Side-chain substitutions in a minibinder against a DUF1707 protein

The target is a DUF1707 domain-containing protein from Actinomycetes.

Target sequence: MTDRRSQDELRASHADRDIVVERLREAAGEGRLDLDELEERLERALSARTYGELAALTADLPGPGAPTPAATPAPLAPRPAARPVPAELTIKGGVGGAERTGHWRAPARIIARGGMGGVKLDFTLAELSALETEVEIQGGMGGVTLVVPAGWAIDAQDFEGDLGGFKNKTQHVVPDERTPGLRLTGNGGIGGAVVRHPNLWERRRLKENPS

Starting binder sequence: SLLDLINGAFLTPEQRKAFKKLAKYYQKGYDFYKKKGNKEAVRIVERYMYMLAVHVDVVAAWNQ

Co-folded model of the target and the binder:
Amino acid sequence: MTDRRSQDELRASHADRDIVVERLREAAGEGRLDLDELEERLERALSARTYGELAALTADLPGPGAPTPAATPAPLAPRPAARPVPAELTIKGGVGGAERTGHWRAPARIIARGGMGGVKLDFTLAELSALETEVEIQGGMGGVTLVVPAGWAIDAQDFEGDLGGFKNKTQHVVPDERTPGLRLTGNGGIGGAVVRHPNLWERRRLKENPS
Amino acid sequence: SLLDLINGAFLTPEQRKAFKKLAKYYQKGYDFYKKKGNKEAVRIVERYMYMLAVHVDVVAAWNQ
């Protein structure tokens, strides 16, 4: 049996990564990637260690000059995510940030990736699918902010604060079988994770839009 | 600097404001970890600063 390594497992150099970064920039400029896809692929390219990892990032891109639809610039401010009804929600901050605020259905499991712009999940008016909501966090640079009502229990035993840390600014609650709450997993990255109660502006918005 | 790049790029006022907000936040992170002597954290922040610069270039190109 031949013990030959595949090309995909060979380690990439800095120059190899730079080539991919430039191709990704060109593809985005041609309208083939929006800003959030560009963020995701750039992060993967800059952390890639092998040719295989780099090759995957451009495998679906045609060469320069191929016909393309006109690009629509992505918004740079945080935008509300669509309101899906899945068993699991993945929300990605991308460049401009992402948030769920107001009335939204929170599934039992959420994956939040802070990316460059961060993620905010505001549960104050959320419609819960389970008493305990699991939130897997990848803080990235933008971090993740979780806003919860009073009386919620926060379990972060399995969360790694990393460099950005973890701050639980909520009042401690001894949970019972009826206590809503969050179970946090994953890591804080540089941006970290914060769990807090609504601030003054958020409480004003709740008063103006009671449910 | 990243702010110089953003100020010189062909951006709308809204785009410039949004990029500046991120750039200032990243600079604060860089300064914090540089002062702490945490080389790994500085490298990660620099990676995100580079990613931000690439996004500025792409948006500026779209505007032209």

All structures and outcomes here are computed predictions, not laboratory measurements.

1. Per the model, binding after Tyr25Phe moves neither up nor down. Tyr25, in the binder's second helix, lies against target Met141 and hydrogen-bonds to its backbone. Phenylalanine keeps the packing but lacks the hydroxyl, which suggests that this hydrogen bond contributes little. The starting binder remains the parent sequence, the best design so far and the basis of the next candidate.

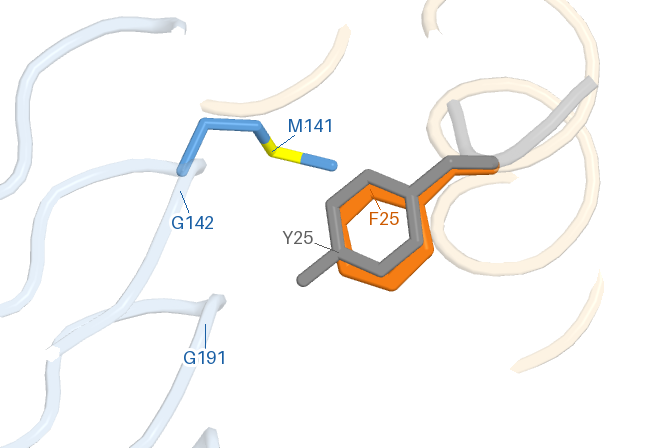
Tyr25Phe beside target Met141, Gly142 and Gly191, with the old side chain gray, the new one orange and target residues blue. Only one of the repeated predictions is pictured each time, with dashes for its possible hydrogen bonds; the discussion ignores those that don't recur across predictions.

2. The predicted effect of Tyr25Lys + His55Tyr on binding is detrimental. Lys25 only grazes target Met141 and Gly142, and binder Tyr48 loses target Gly140. In the third helix, Tyr55 preserves the histidine's contacts, including hydrogen bonds to the backbone of target Leu35 and Glu39, and adds Leu42. Losing the ring at position 25 is a plausible cause, but neither substitution is tested alone. Both are discarded.

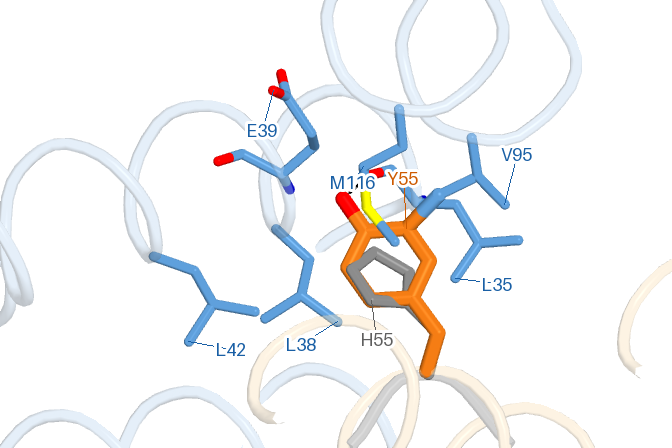
His55Tyr among target Leu35, Leu38, Glu39, Leu42, Val95 and Met116.

3. From what the model says, Val58Gln likely diminishes binding greatly. Val58, in the third helix, nestles against target Arg25, Ala28 and Leu38, whereas the candidate cannot be placed reliably on the target. A longer, polar side chain probably fits poorly where a compact hydrocarbon sits, since burying an amide without hydrogen-bond partners is costly. Valine stays.

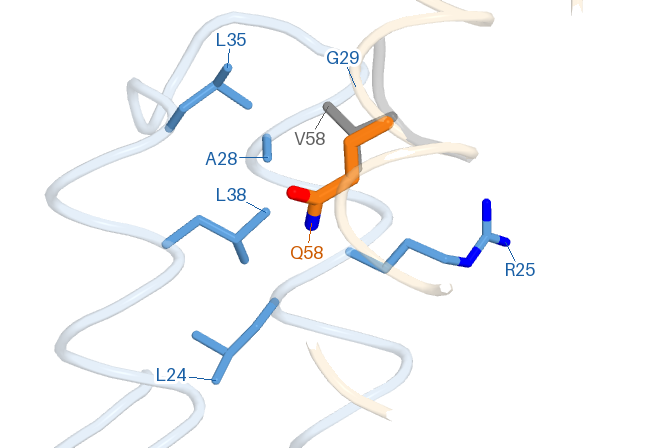
Val58Gln laid onto the parent's pose, near target Arg25, Ala28 and Leu38.

4. With Gly29Asn, modelled binding moves upward relative to the parent sequence. Gly29, in the binder's second helix, has no consistent contact with the target, while asparagine reaches the target loop residues Met141 and Ile190. The side chain appears to fill unused space, and replacing a flexible glycine may also steady the helix. This candidate becomes the parent sequence.

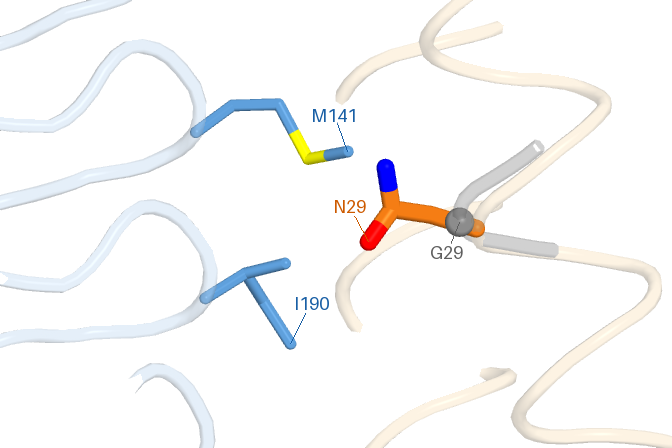
Gly29Asn with target Met141 and Ile190.

5. The computed effect of Met51Glu + Asp57Leu on binding is strongly detrimental. In the parent's third helix, Met51 lies among target Glu39, Leu42, Glu43, Leu46 and Met116, while Asp57 only brushes target Arg25. The candidate has no dependable bound arrangement. Placing a carboxylate among hydrophobic and acidic neighbors is a likely penalty, although the change at 57 may share the blame. Neither is kept.

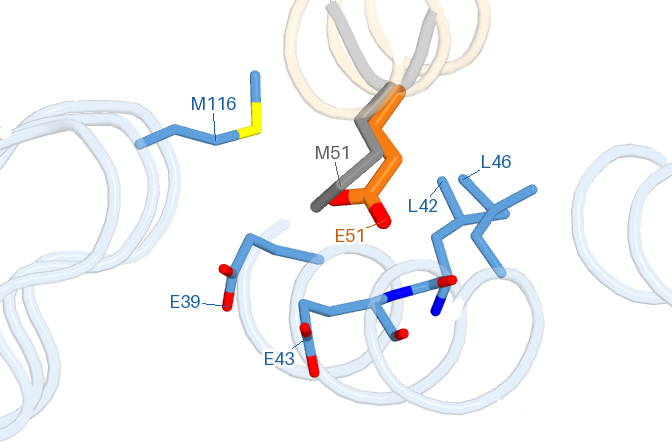
Met51Glu laid onto the parent's pose, among target Glu39, Leu42, Glu43, Leu46 and Met116.

6. The model indicates that Met51Arg likely weakens binding severely. Arginine retains most of the methionine's packing and forms a salt bridge with target Glu39. However, binder His55 trades its bonds to the target backbone for another hydrogen bond to Glu39, and binder Ala41 loses target Leu163. Even a complementary charge seems poorly suited to this partly hydrophobic site, so the parent sequence keeps Met51.

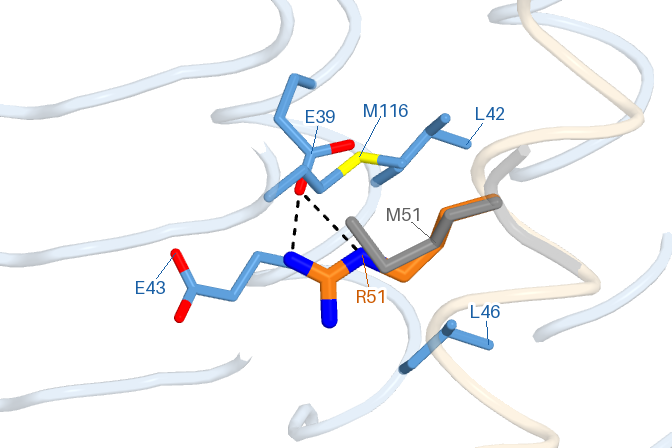
Met51Arg with target Glu39, Leu42, Glu43, Leu46 and Met116.

7. After Val54Ile, predicted binding stays about level. Either residue at this third-helix position rests against target Arg25 and Leu42. Both are branched and hydrophobic, and the extra carbon apparently fits without finding a new partner. The parent sequence is unchanged.

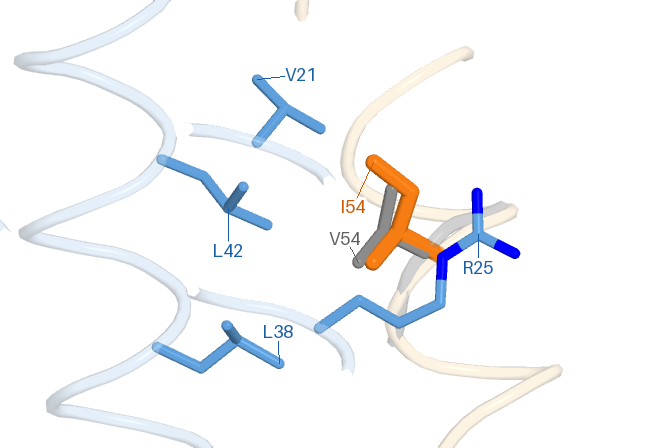
Val54Ile near target Val21, Arg25, Leu38 and Leu42.

8. The expected effect of Tyr26Glu on binding is highly unfavorable. From the second helix, Tyr26 contacts target Met116 and Met141 and hydrogen-bonds to the Met116 backbone. With glutamate, the model finds no convincing placement for the binder. Methionines pair well with aromatic rings, and a shorter, charged side chain probably cannot supply that surface. Tyr26 is retained.

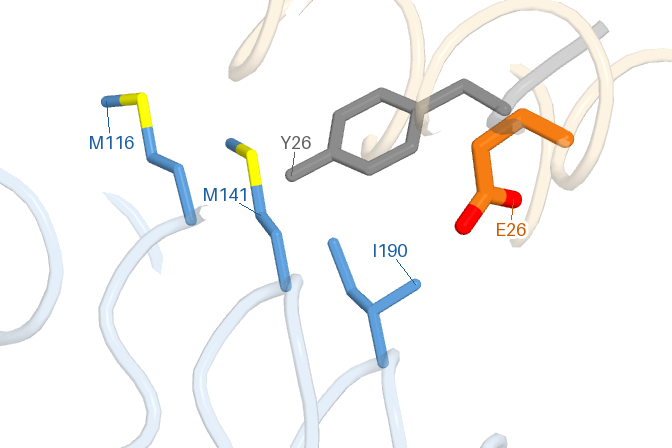
Tyr26Glu beside target Met116, Met141 and Ile190.

9. According to the model, Tyr26Met + Tyr48Ser likely reduces binding sharply. Met26 still touches target Met141 but gives up both the packing and the hydrogen bond at Met116. Tyr48, in the third helix, covers target Met116, Gly140 and Met141, whereas serine scarcely reaches Met141 and Ile190. Binder Tyr25 and Asn29 also lose Met141, though binder Phe19 and Leu22 gain contacts. Removing both rings plausibly dismantles the seat for the target's methionines, and the pair is dropped.

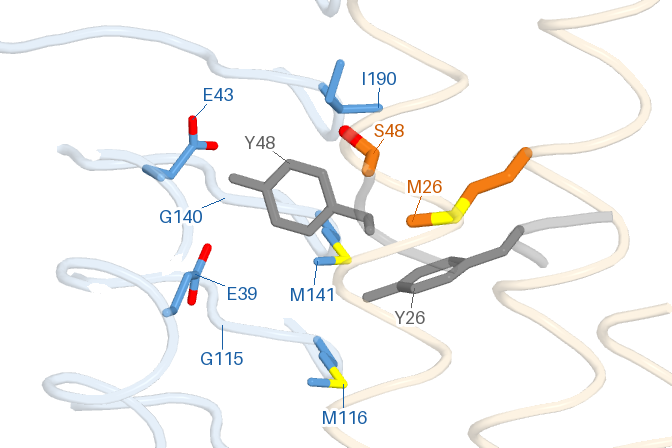
Tyr26Met + Tyr48Ser near target Met116, Gly140, Met141 and Ile190.

10. Per the model, binding after Met51Val + Val58Ala moves downward. Val51 keeps target Leu42, Leu46 and Met116 and adds Val21, but no longer reaches Glu39 or Glu43. Ala58 only skims target Leu35 and Leu38, and binder Tyr50 and Val54 each lose some packing. Shortening both side chains probably loosens the third helix's fit despite new contacts elsewhere, although their separate effects are unknown. The parent sequence stands.

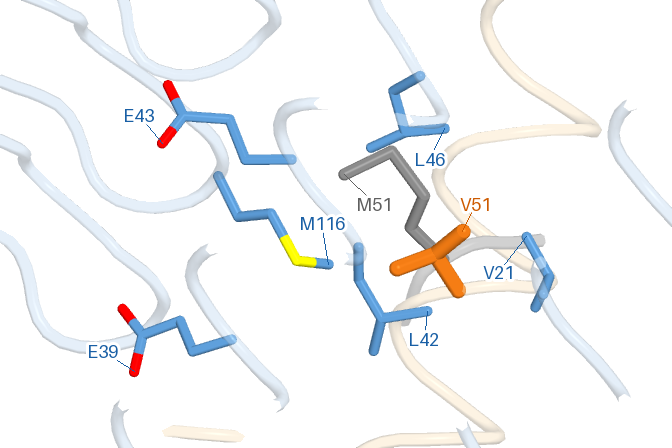
Met51Val among target Val21, Glu39, Leu42, Glu43, Leu46 and Met116.

11. Ala41Trp has a detrimental predicted effect on binding. Ala41, early in the third helix, touches target Leu163, and tryptophan extends this to Asp162, Gly189 and Ile190. Binder Tyr50 gains a hydrogen bond to target Asp18, but binder Tyr26, Tyr33 and His55 lose theirs to the backbone of target Met116, Leu163 and Leu35, respectively. The bulky ring may win local contact by displacing the rest of the binder. It is not adopted.

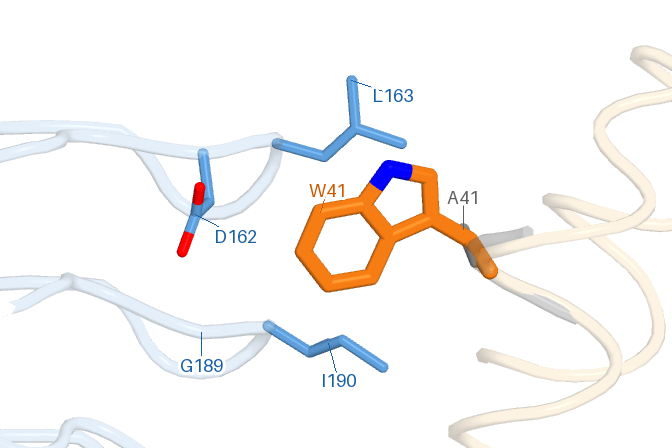
Ala41Trp with target Asp162, Leu163, Gly189 and Ile190.

12. From what the model says, His55Asp likely diminishes binding greatly. Aspartate still touches target Leu35 and Val95, but loses the histidine's backbone hydrogen bonds and its packing with Leu38, Glu39 and Met116. It also brings a negative charge close to target Glu39. Repulsion and reduced bulk are reasonable explanations, and distant contacts from binder Tyr33, Ala41 and Val45 lapse as well. The candidate is set aside.

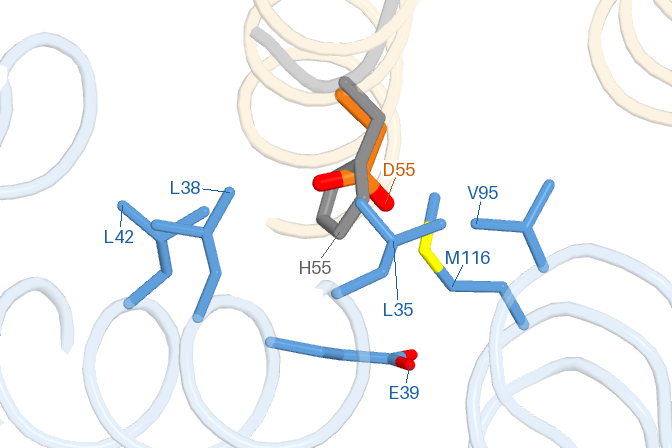
His55Asp among target Leu35, Leu38, Glu39, Val95 and Met116.

13. With Arg47Ile + Leu52Trp, both in the third helix, computed binding falls steeply. Ile47 stays against target Leu46 but cannot make the arginine's salt bridge to Glu43. Leu52 rests on target Met116, whereas tryptophan makes only glancing contact with Met141. Binder Tyr25 and Tyr26 lose their hydrogen bonds to the target, while new packing appears elsewhere. The lost charge pair, crowding by tryptophan, or both could be responsible, and neither substitution is kept.

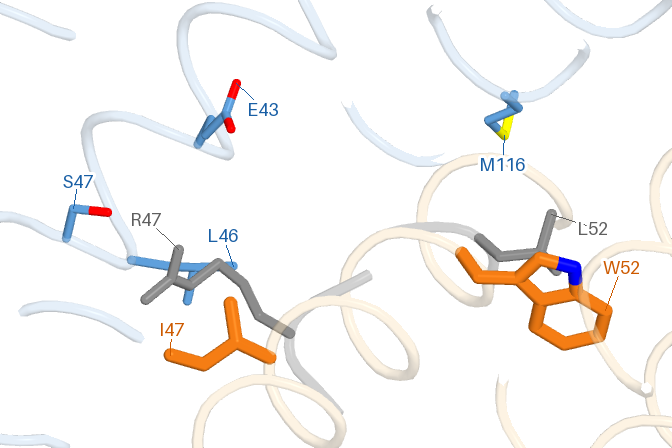
Arg47Ile + Leu52Trp with target Glu43, Leu46, Ser47 and Met116.

14. The modelled effect of Ala41Val on binding is unfavorable. Valine keeps target Leu163 and adds Ile190, but binder Tyr33 loses its own packing against Ile190 and its hydrogen bond to the Leu163 backbone. Together with the tryptophan result, this suggests that extra bulk at 41 interferes with Tyr33. Alanine stays.

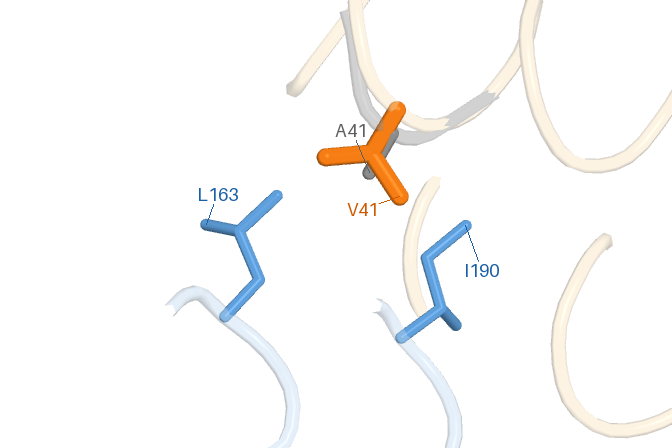
Ala41Val beside target Leu163 and Ile190.

15. The model indicates that Val58His likely weakens binding severely. No trustworthy complex emerges, so there are no new contacts to interpret. Like glutamine, histidine is larger and more polar than valine, and the site formed by target Arg25, Ala28 and Leu38 seems to prefer a compact, nonpolar group. The parent sequence keeps Val58.

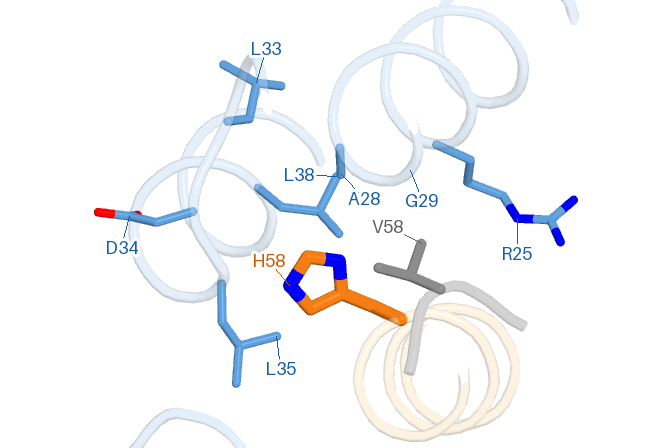
Val58His near target Arg25, Ala28, Leu35 and Leu38.

16. Per the model, binding after Tyr50Arg + His55Met moves upward. Tyr50, in the third helix, contacts target Val21 and Leu46; arginine keeps Leu46 and exchanges Val21 for a salt bridge with Asp18. Met55 loses target Leu35 and the histidine's backbone hydrogen bonds but still fits against Leu38, Glu39, Val95 and Met116. Binder Met51 loses target Leu46. The gain may come from the new charge pair, a flexible nonpolar residue at 55, or both. The two substitutions join Asn29 in the parent sequence.

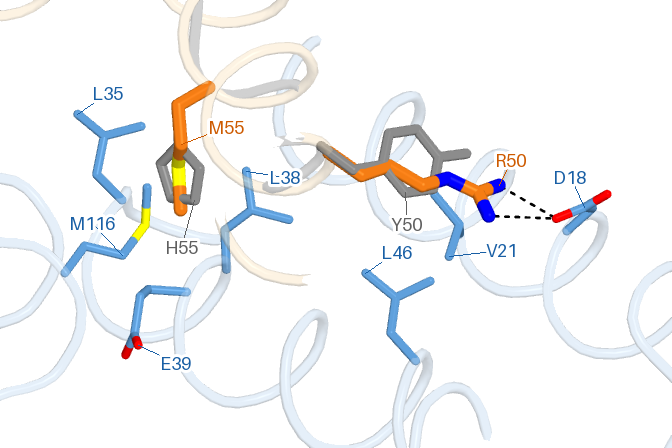
Tyr50Arg + His55Met with target Asp18, Val21, Leu35, Leu38, Glu39, Leu46 and Met116.

17. The predicted effect of Val54Ile + Ala61Lys on binding is neutral. Ile54 again matches valine's contacts with target Arg25 and Leu42. Near the end of the third helix, Lys61 reaches target Gly29 where alanine has no stable contact, and binder Met51 regains target Leu46. These added contacts bring no evident benefit, so the parent sequence is unchanged.

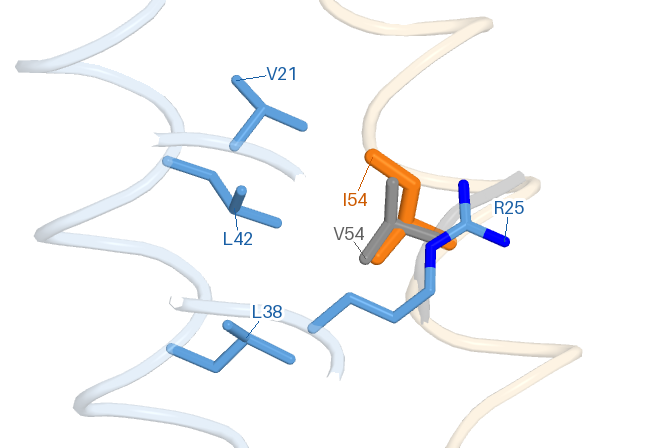
Val54Ile beside target Val21, Arg25, Leu38 and Leu42.

The best design overall is candidate 16, carrying Gly29Asn + Tyr50Arg + His55Met. It is predicted to bind far better than the starting binder, and its interface is modelled with confidence.

Final binder sequence: SLLDLINGAFLTPEQRKAFKKLAKYYQKNYDFYKKKGNKEAVRIVERYMRMLAVMVDVVAAWNQ

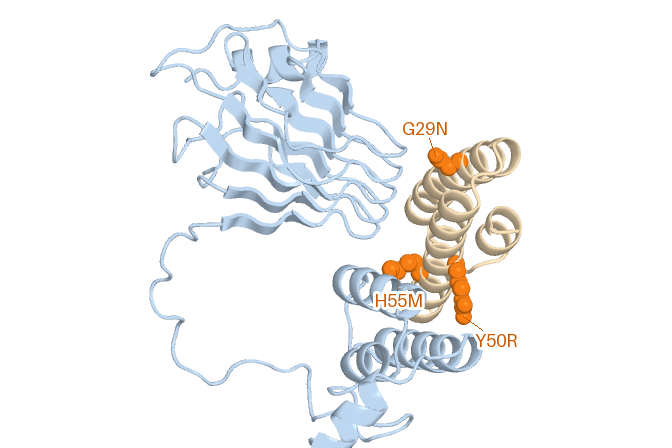
The final complex, with the target pale blue, the binder pale orange and side chains that differ from the start as orange spheres.

Against the target's loops, the predictions favor an aromatic and hydrophobic surface around Met116, Met141, Leu163 and Ile190. Binder Tyr26, Tyr33 and Tyr48 provide it together with a ring at 25, where tyrosine and phenylalanine serve about equally. Binder Ile44, Val45 and Leu52 add packing, though none is tested alone. Asparagine is preferred to glycine at 29, and position 41 does best when small.

Against the target's helices, the predictions favor methionine at binder position 51, valine or isoleucine at 54 and valine at 58, with the untested Val59 and Trp62 extending the contact. Met55 is favored in combination with Arg50. Complementary charges border this nonpolar strip: in the final model, binder Arg47, Arg50 and Asp57 pair with target Glu43, Asp18 and Arg25, respectively.

The predictions argue against charge at binder position 51, acidic residues at 26 or 55, larger polar residues at 58, added bulk at 41 and removing the rings at 26 and 48 together. A new contact or salt bridge is not sufficient in itself and must be weighed against what the rest of the interface gives up.